Nanobody design against the Fodinibius DUF4296 domain-containing protein

A tyrosine on a target helix, within reach of three parts of the starting nanobody, marked the site on this DUF4296 domain-containing protein from Fodinibius. None of these binders was made or assayed, so all structures and outcomes are predictions.

Target sequence (possibly one domain of the protein): MKWLSLLIFLLLLSTSSCSENPSKPDQLIKEDKYIDLMVELQLVRSYGETNSLDSLTVDSLTDEIFQKYETTDSVFVQSHNYYQQFPEKQLSRIEKAIERLKMDQVSDTTKQDTTTN

Starting nanobody, numbered sequentially: QVQLQESGGGLVQAGGSLRLSCKASGISISTAITTWYRQAPGKERELVALILPSGHTFTVDSVKGRFTISRDNVQNTVYLEMNNLKPEDTAVYYCNAFNYLDNANYWGQGTQVTVSS

Structure prediction before any mutation:
Amino acid sequence: MKWLSLLIFLLLLSTSSCSENPSKPDQLIKEDKYIDLMVELQLVRSYGETNSLDSLTVDSLTDEIFQKYETTDSVFVQSHNYYQQFPEKQLSRIEKAIERLKMDQVSDTTKQDTTTN
Amino acid sequence: QVQLQESGGGLVQAGGSLRLSCKASGISISTAITTWYRQAPGKERELVALILPSGHTFTVDSVKGRFTISRDNVQNTVYLEMNNLKPEDTAVYYCNAFNYLDNANYWGQGTQVTVSS
């Protein structure tokens, strides 16, 4: 259900694409980092909706994610608008995001011996 | 059976420090969104800090710079380091773990923190 909601949300954001050459933004987030950002943002959205977090708290979480990835909301939106103009590739990116959300148990084993604050 | 057990609360004078622990079993904290909440008498429960599966952290403005969330994946334990404590920090502190695959929340029983003037 929520995976279909994510796919529907991303598809509904696809405006009618001009057949023109899409303009690549100056600060395009690399595809792999962009996918990681989609995952993190969806986690925050899902948590916030389930736990009725106010919008200011969700915005703060989102800003901290952008800071950690050394980017901004504006740069992410520009990158998203660019990537979504390529529907087949964007579907592939969404599928990778969903796969990363499902693979949590695999990433656990390589990071267990290094915990510092 | 998922269980969360908070510890480390107690009575402390203003300006003092405490370290709360939340030990989890039946769920891996490295794959959950793990959150500290607090609830003062007569007030609504409020989010204090959270840590994402990626290790990114968020702390609300009222405690930023004073409270730090961290985790130890080997011990399956999340921590809240609280410094420069103030009387308004007096509350029951709850640990929450959120499984984002099924939107399930798990709660500990809480630990009392009391900050005297």

That tyrosine, the target's Y47, hydrogen-bonded to the binder's T35 and Y37 and lay against its I33 and F98. Each mutant was built on the baseline, the best design up to that point, and compared with it. All changes were to the binder.

1. S30D and I33D placed two acids in CDR1. S30 had no steady contact, while I33 rested on the target's L43 and Y47. The mutant scored far below the baseline and could not be docked reliably. Burying a charge against those nonpolar side chains was probably costly, though neither change was tried alone.

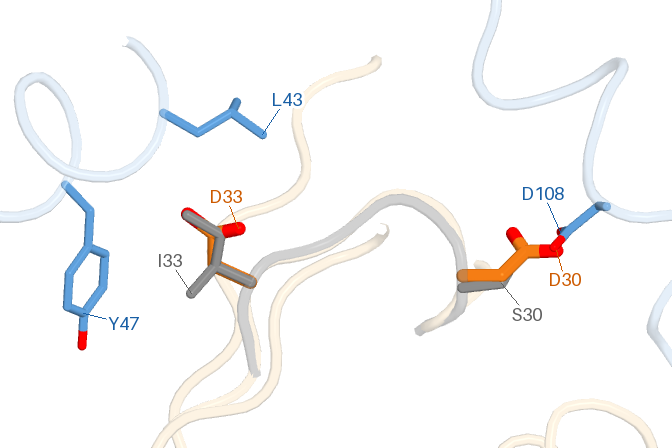
S30D and I33D overlaid on the earlier pose near target L43, Y47 and D108, with old side chains gray, new ones orange and target residues blue. These views use one predicted model apiece and draw its polar contacts as dashes; the text follows the consensus of the predictions, so the two can differ.

2. H56K replaced a CDR2 histidine that leaned on the target's K68 and Y69. It was predicted to destabilize the complex, and the binding pose became uncertain. Lysine may have suffered both from lacking a flat ring and from bringing positive charge near K68.

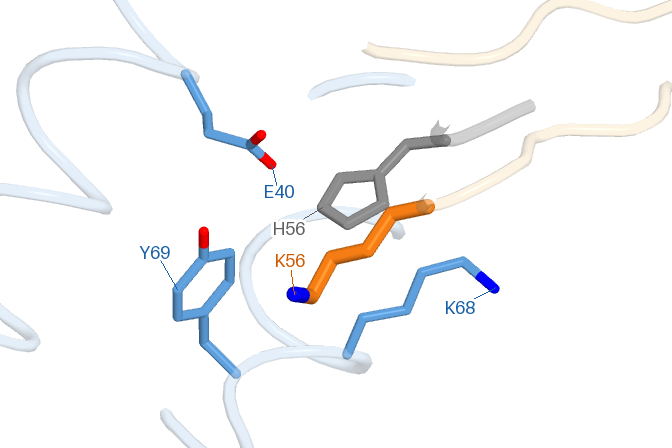
H56K with target E40, K68 and Y69.

3. F58S and Y100R removed two rings. F58 in CDR2 covered the target's T57, S60, L61 and E64, while Y100 in CDR3 touched the target's L43 and L101 and hydrogen-bonded to the latter's backbone. The pair came out behind in the prediction, with no dependable pose. Lost aromatic packing was a plausible cause.

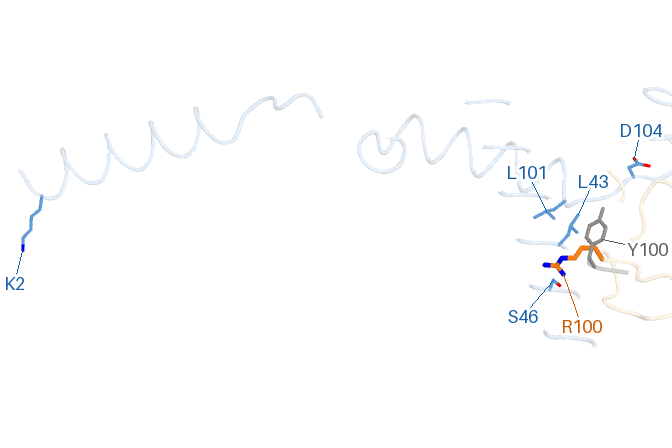
Y100R with target L43, S46, L101 and D104.

4. Y100R was paired with N105T, at a CDR3 asparagine that hydrogen-bonded to the target's N51. This mutant scored level with the baseline and was not kept. Threonine preserved that bond, arginine touched only L43, and the binder's N96 gained a hydrogen bond to target Y47. Arginine was tolerable here, which cast suspicion on F58S in mutant 3.

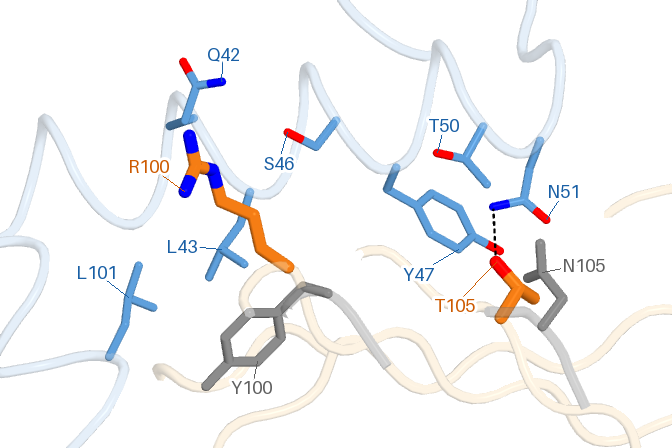
Y100R and N105T with target L43, Y47, N51 and L101.

5. T31H and N105Y enlarged a CDR1 residue touching the target's D104 and the CDR3 residue bonded to its N51. The prediction put the mutant far behind, without a trustworthy pose. Either ring might have crowded a space suited to a smaller polar group.

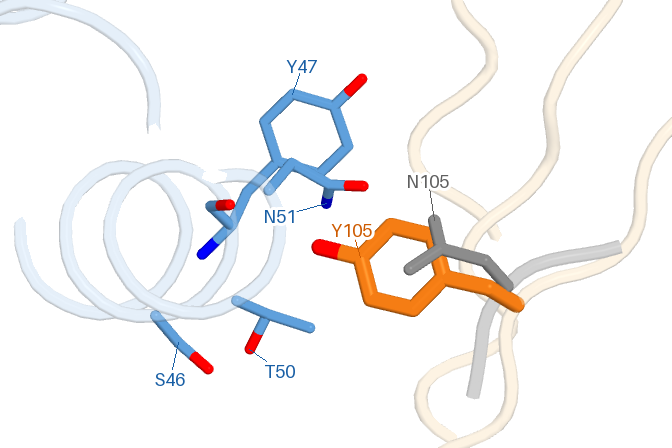
N105Y overlaid on the earlier pose near target S46, Y47, T50 and N51.

6. L101S and N103K altered CDR3, where the binder's L101 lay against the target's K102 and N103 grazed its S46 and T50. The pair was predicted to stabilize the complex greatly and became the baseline. Both new residues made only glancing contact, but the binder's Y100 gained a hydrogen bond to target Q42. The loop may have settled more favorably, although the contacts hardly explained so large a gain.

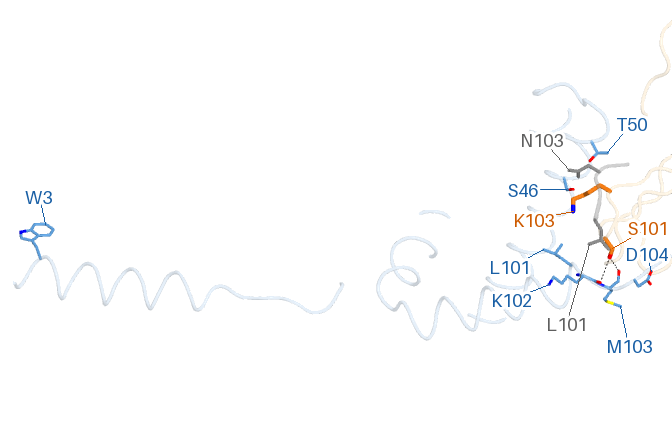
L101S and N103K with target S46, T50, L101, K102 and D104.

7. L52R and F98H replaced a CDR2 leucine on the target's V44 and I65 and a CDR3 phenylalanine on its S46, Y47 and T50. The predicted effect was neutral, and the baseline stayed. In a shifted pose, arginine formed salt bridges with target E40 and E64, and histidine hydrogen-bonded to S46 and T50. The binder's K64 lost its own salt bridge to E64, so gains and losses may have cancelled.

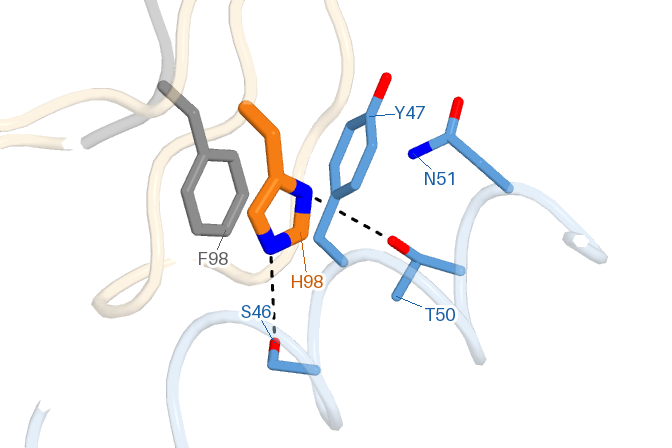
F98H with target S46, Y47, T50 and N51.

8. S101N lengthened a serine that only brushed the target's L101, K102 and D104. It scored about even with the baseline and was set aside. Asparagine touched K102 and hydrogen-bonded to its backbone, but such a bond may merely have replaced one to water.

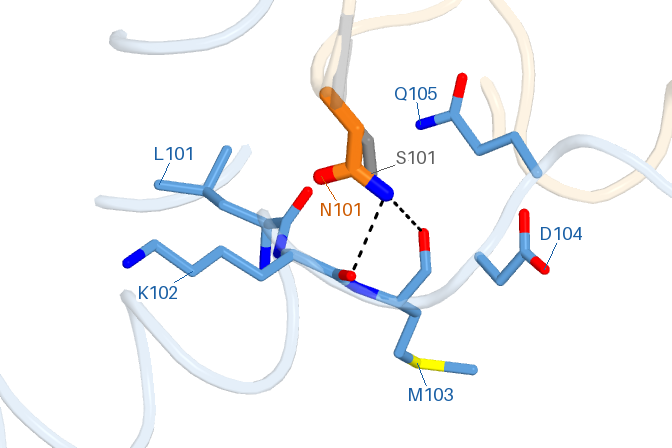
S101N beside the target stretch from L101 to Q105.

9. F58W and F98Y modified two phenylalanines, the first then on the target's S60, L61 and E64, the second on its S46, Y47 and T50. The mutant came out ahead in the prediction, and both changes were carried forward. Tryptophan reached T57 and hydrogen-bonded to S60, while tyrosine added hydrogen bonds to S46 and T50. Rings bearing a polar group seemed to suit these hydroxyl-lined surfaces.

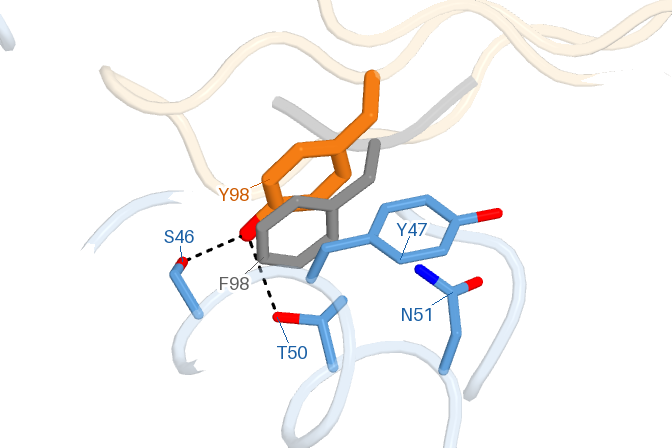
F98Y with target S46, Y47, T50 and N51.

10. Y100W and N105G both fell in CDR3. Y100 hydrogen-bonded to the target's Q42 and nestled against its L43, S46 and L101, while N105 bonded to its N51. Together they were predicted to destabilize the complex severely. The pose moved, tryptophan kept only the two leucines, and glycine made no lasting contact. Losing polar anchors at both positions probably contributed.

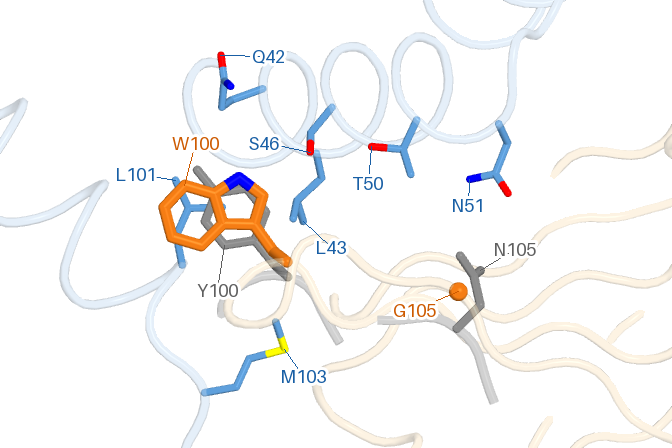
Y100W and N105G with target Q42, L43, N51 and L101.

11. S54D changed a CDR2 serine that hydrogen-bonded to the target's E40. The mutant scored far below the baseline. Aspartate found a salt bridge with target K68 but sat close to E40. Trading a hydrogen bond for repulsion between acids likely outweighed the new pairing.

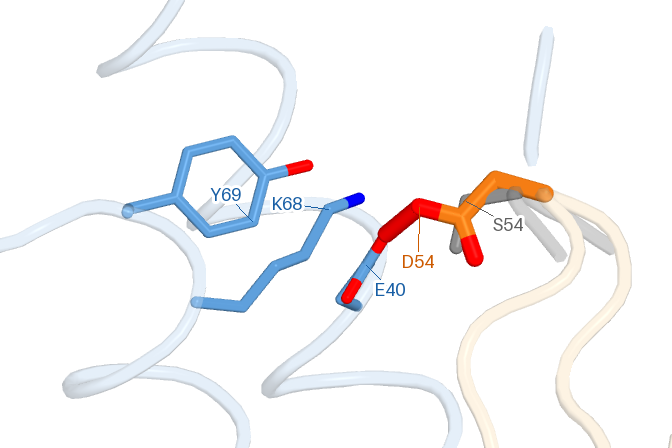
S54D with target E40, K68 and Y69.

12. S28A removed a hydroxyl from a CDR1 residue with no steady target contact. Predicted stability was essentially unchanged, and serine was retained. Alanine found no partner either, suggesting that this side chain mattered little.

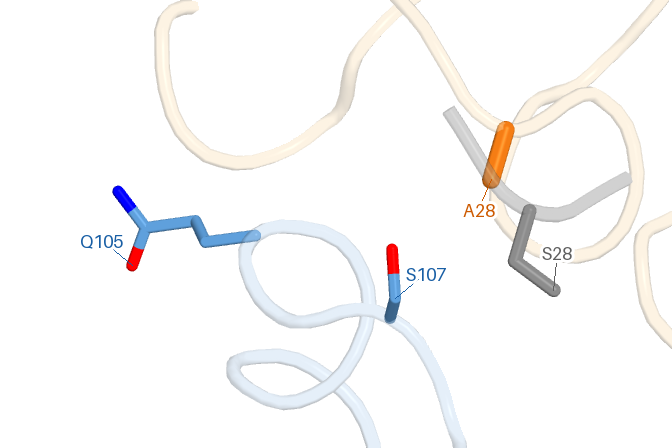
S28A with target Q105 and S107.

13. I33A and Y100E altered two residues sharing the target's L43. I33 also touched target Y47, and Y100 bonded to target Q42. The mutant finished far behind in the prediction. The pose shifted, alanine no longer reached Y47, and glutamate hydrogen-bonded to target S46 instead of Q42. Less nonpolar cover and a charge beside leucines could each have hurt.

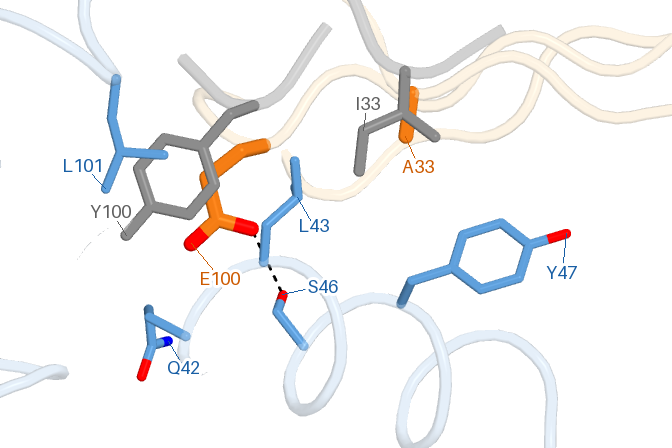
I33A and Y100E with target Q42, L43, S46, Y47 and L101.

14. W58F reverted the tryptophan that spanned the target's T57, S60 and L61 and hydrogen-bonded to S60. It scored below the baseline. Phenylalanine lost T57 and the hydrogen bond, and the binder's T35 stopped packing against target Y47. This single change indicated that tryptophan had contributed to the gain in mutant 9.

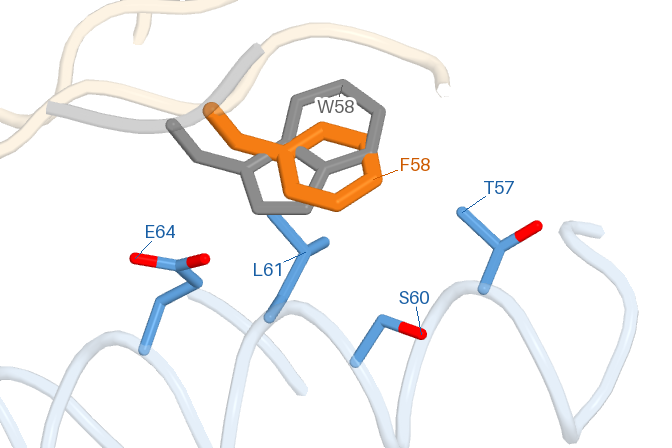
W58F with target T57, S60, L61 and E64.

15. H56F replaced the histidine beside the target's K68 and Y69, which by then also hydrogen-bonded to its E40. The change was predicted to stabilize the complex and entered the baseline. Phenylalanine lay across target E64, I65 and K68, while the binder's L52 lost contact with V44 and I65. Given the lysine result, an uncharged ring seemed to fit best against I65 and the carbon chains of its charged neighbors.

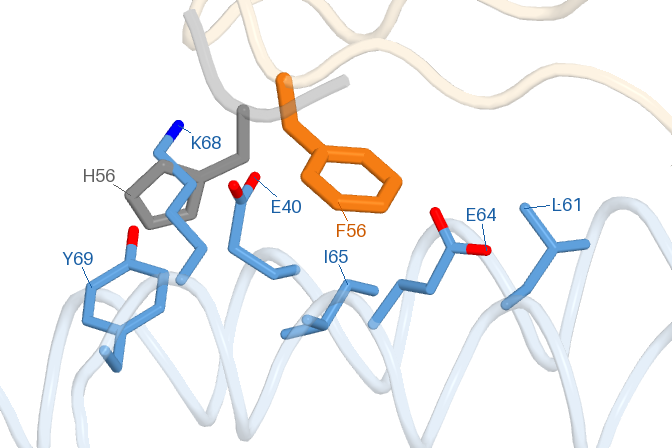
H56F with target E40, E64, I65, K68 and Y69.

16. A32K, at a CDR1 alanine without steady contact, accompanied W58F, at the tryptophan on the target's T57, S60, L61 and E64. The mutant tied with the baseline in the prediction and was not adopted. The pose shifted, and lysine touched target D104 and formed a salt bridge with D108. New CDR1 contacts may have offset the hydrogen bond to S60 that phenylalanine could not make.

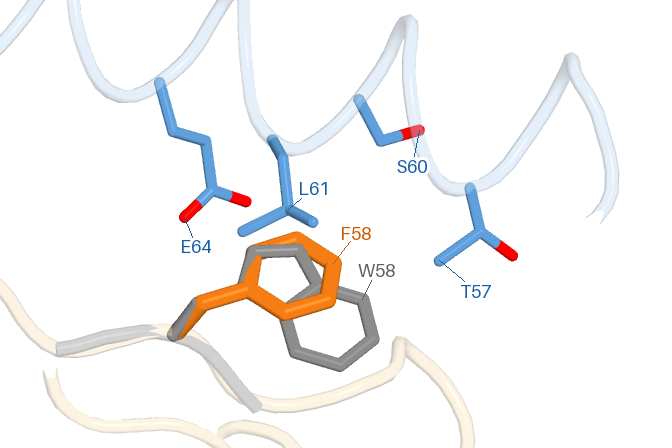
W58F with target T57, S60, L61 and E64.

17. S101N was tried on this later baseline, where the serine skimmed the target's L101, K102 and M103. It scored neither clearly above nor below, so serine stayed. Asparagine again bonded to the K102 backbone and now touched target Q105, apparently to little benefit.

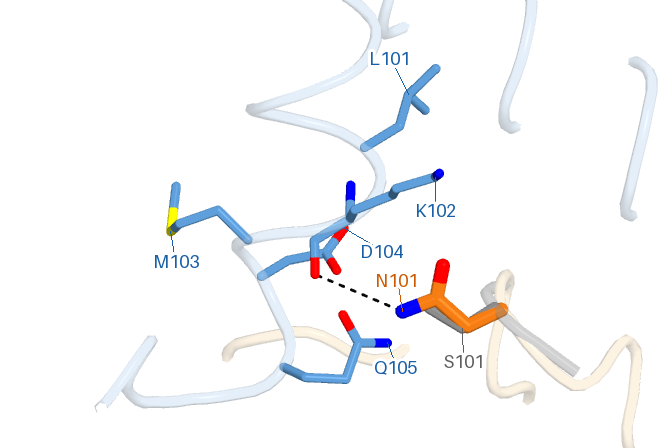
S101N beside the target stretch from L101 to Q105.

The best design was mutant 15, which carried H56F, F58W, F98Y, L101S and N103K. It scored far above the starting nanobody and had a confidently predicted interface.

Final sequence: QVQLQESGGGLVQAGGSLRLSCKASGISISTAITTWYRQAPGKERELVALILPSGFTWTVDSVKGRFTISRDNVQNTVYLEMNNLKPEDTAVYYCNAYNYSDKANYWGQGTQVTVSS

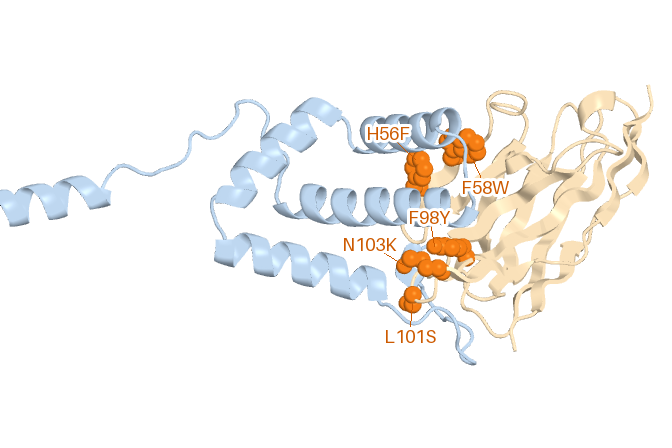
The final complex, with the target pale blue, the binder pale orange and side chains that differ from the start as orange spheres.

The predictions favored a binder that enclosed the target's L43 and Y47, with nonpolar I33 against both and T35 and Y37 hydrogen-bonding to Y47. In CDR2 they favored a neutral hydrogen-bond donor at 54 facing target E40, a nonpolar ring at 56 over I65 and K68, and tryptophan at 58 covering L61 and bonding to S60.

In CDR3, the preferred design had tyrosines at 98 and 100, which combined packing with hydrogen bonds to the target's S46, T50 and Q42, although histidine and arginine, respectively, were tolerated in paired changes. A small polar residue at 105 served target N51. Serine at 101 with lysine at 103 gave the largest predicted gain, and asparagine did about as well at 101.

The predictions argued against an acid at binder position 54 and lysine at 56. Less certainly, because these changes came in pairs, they disfavored shrinking or charging 33, serine at 58, tryptophan or glutamate at 100, and glycine or a bulky ring at 105. Extra salt bridges and hydrogen bonds did not by themselves ensure better predicted binding.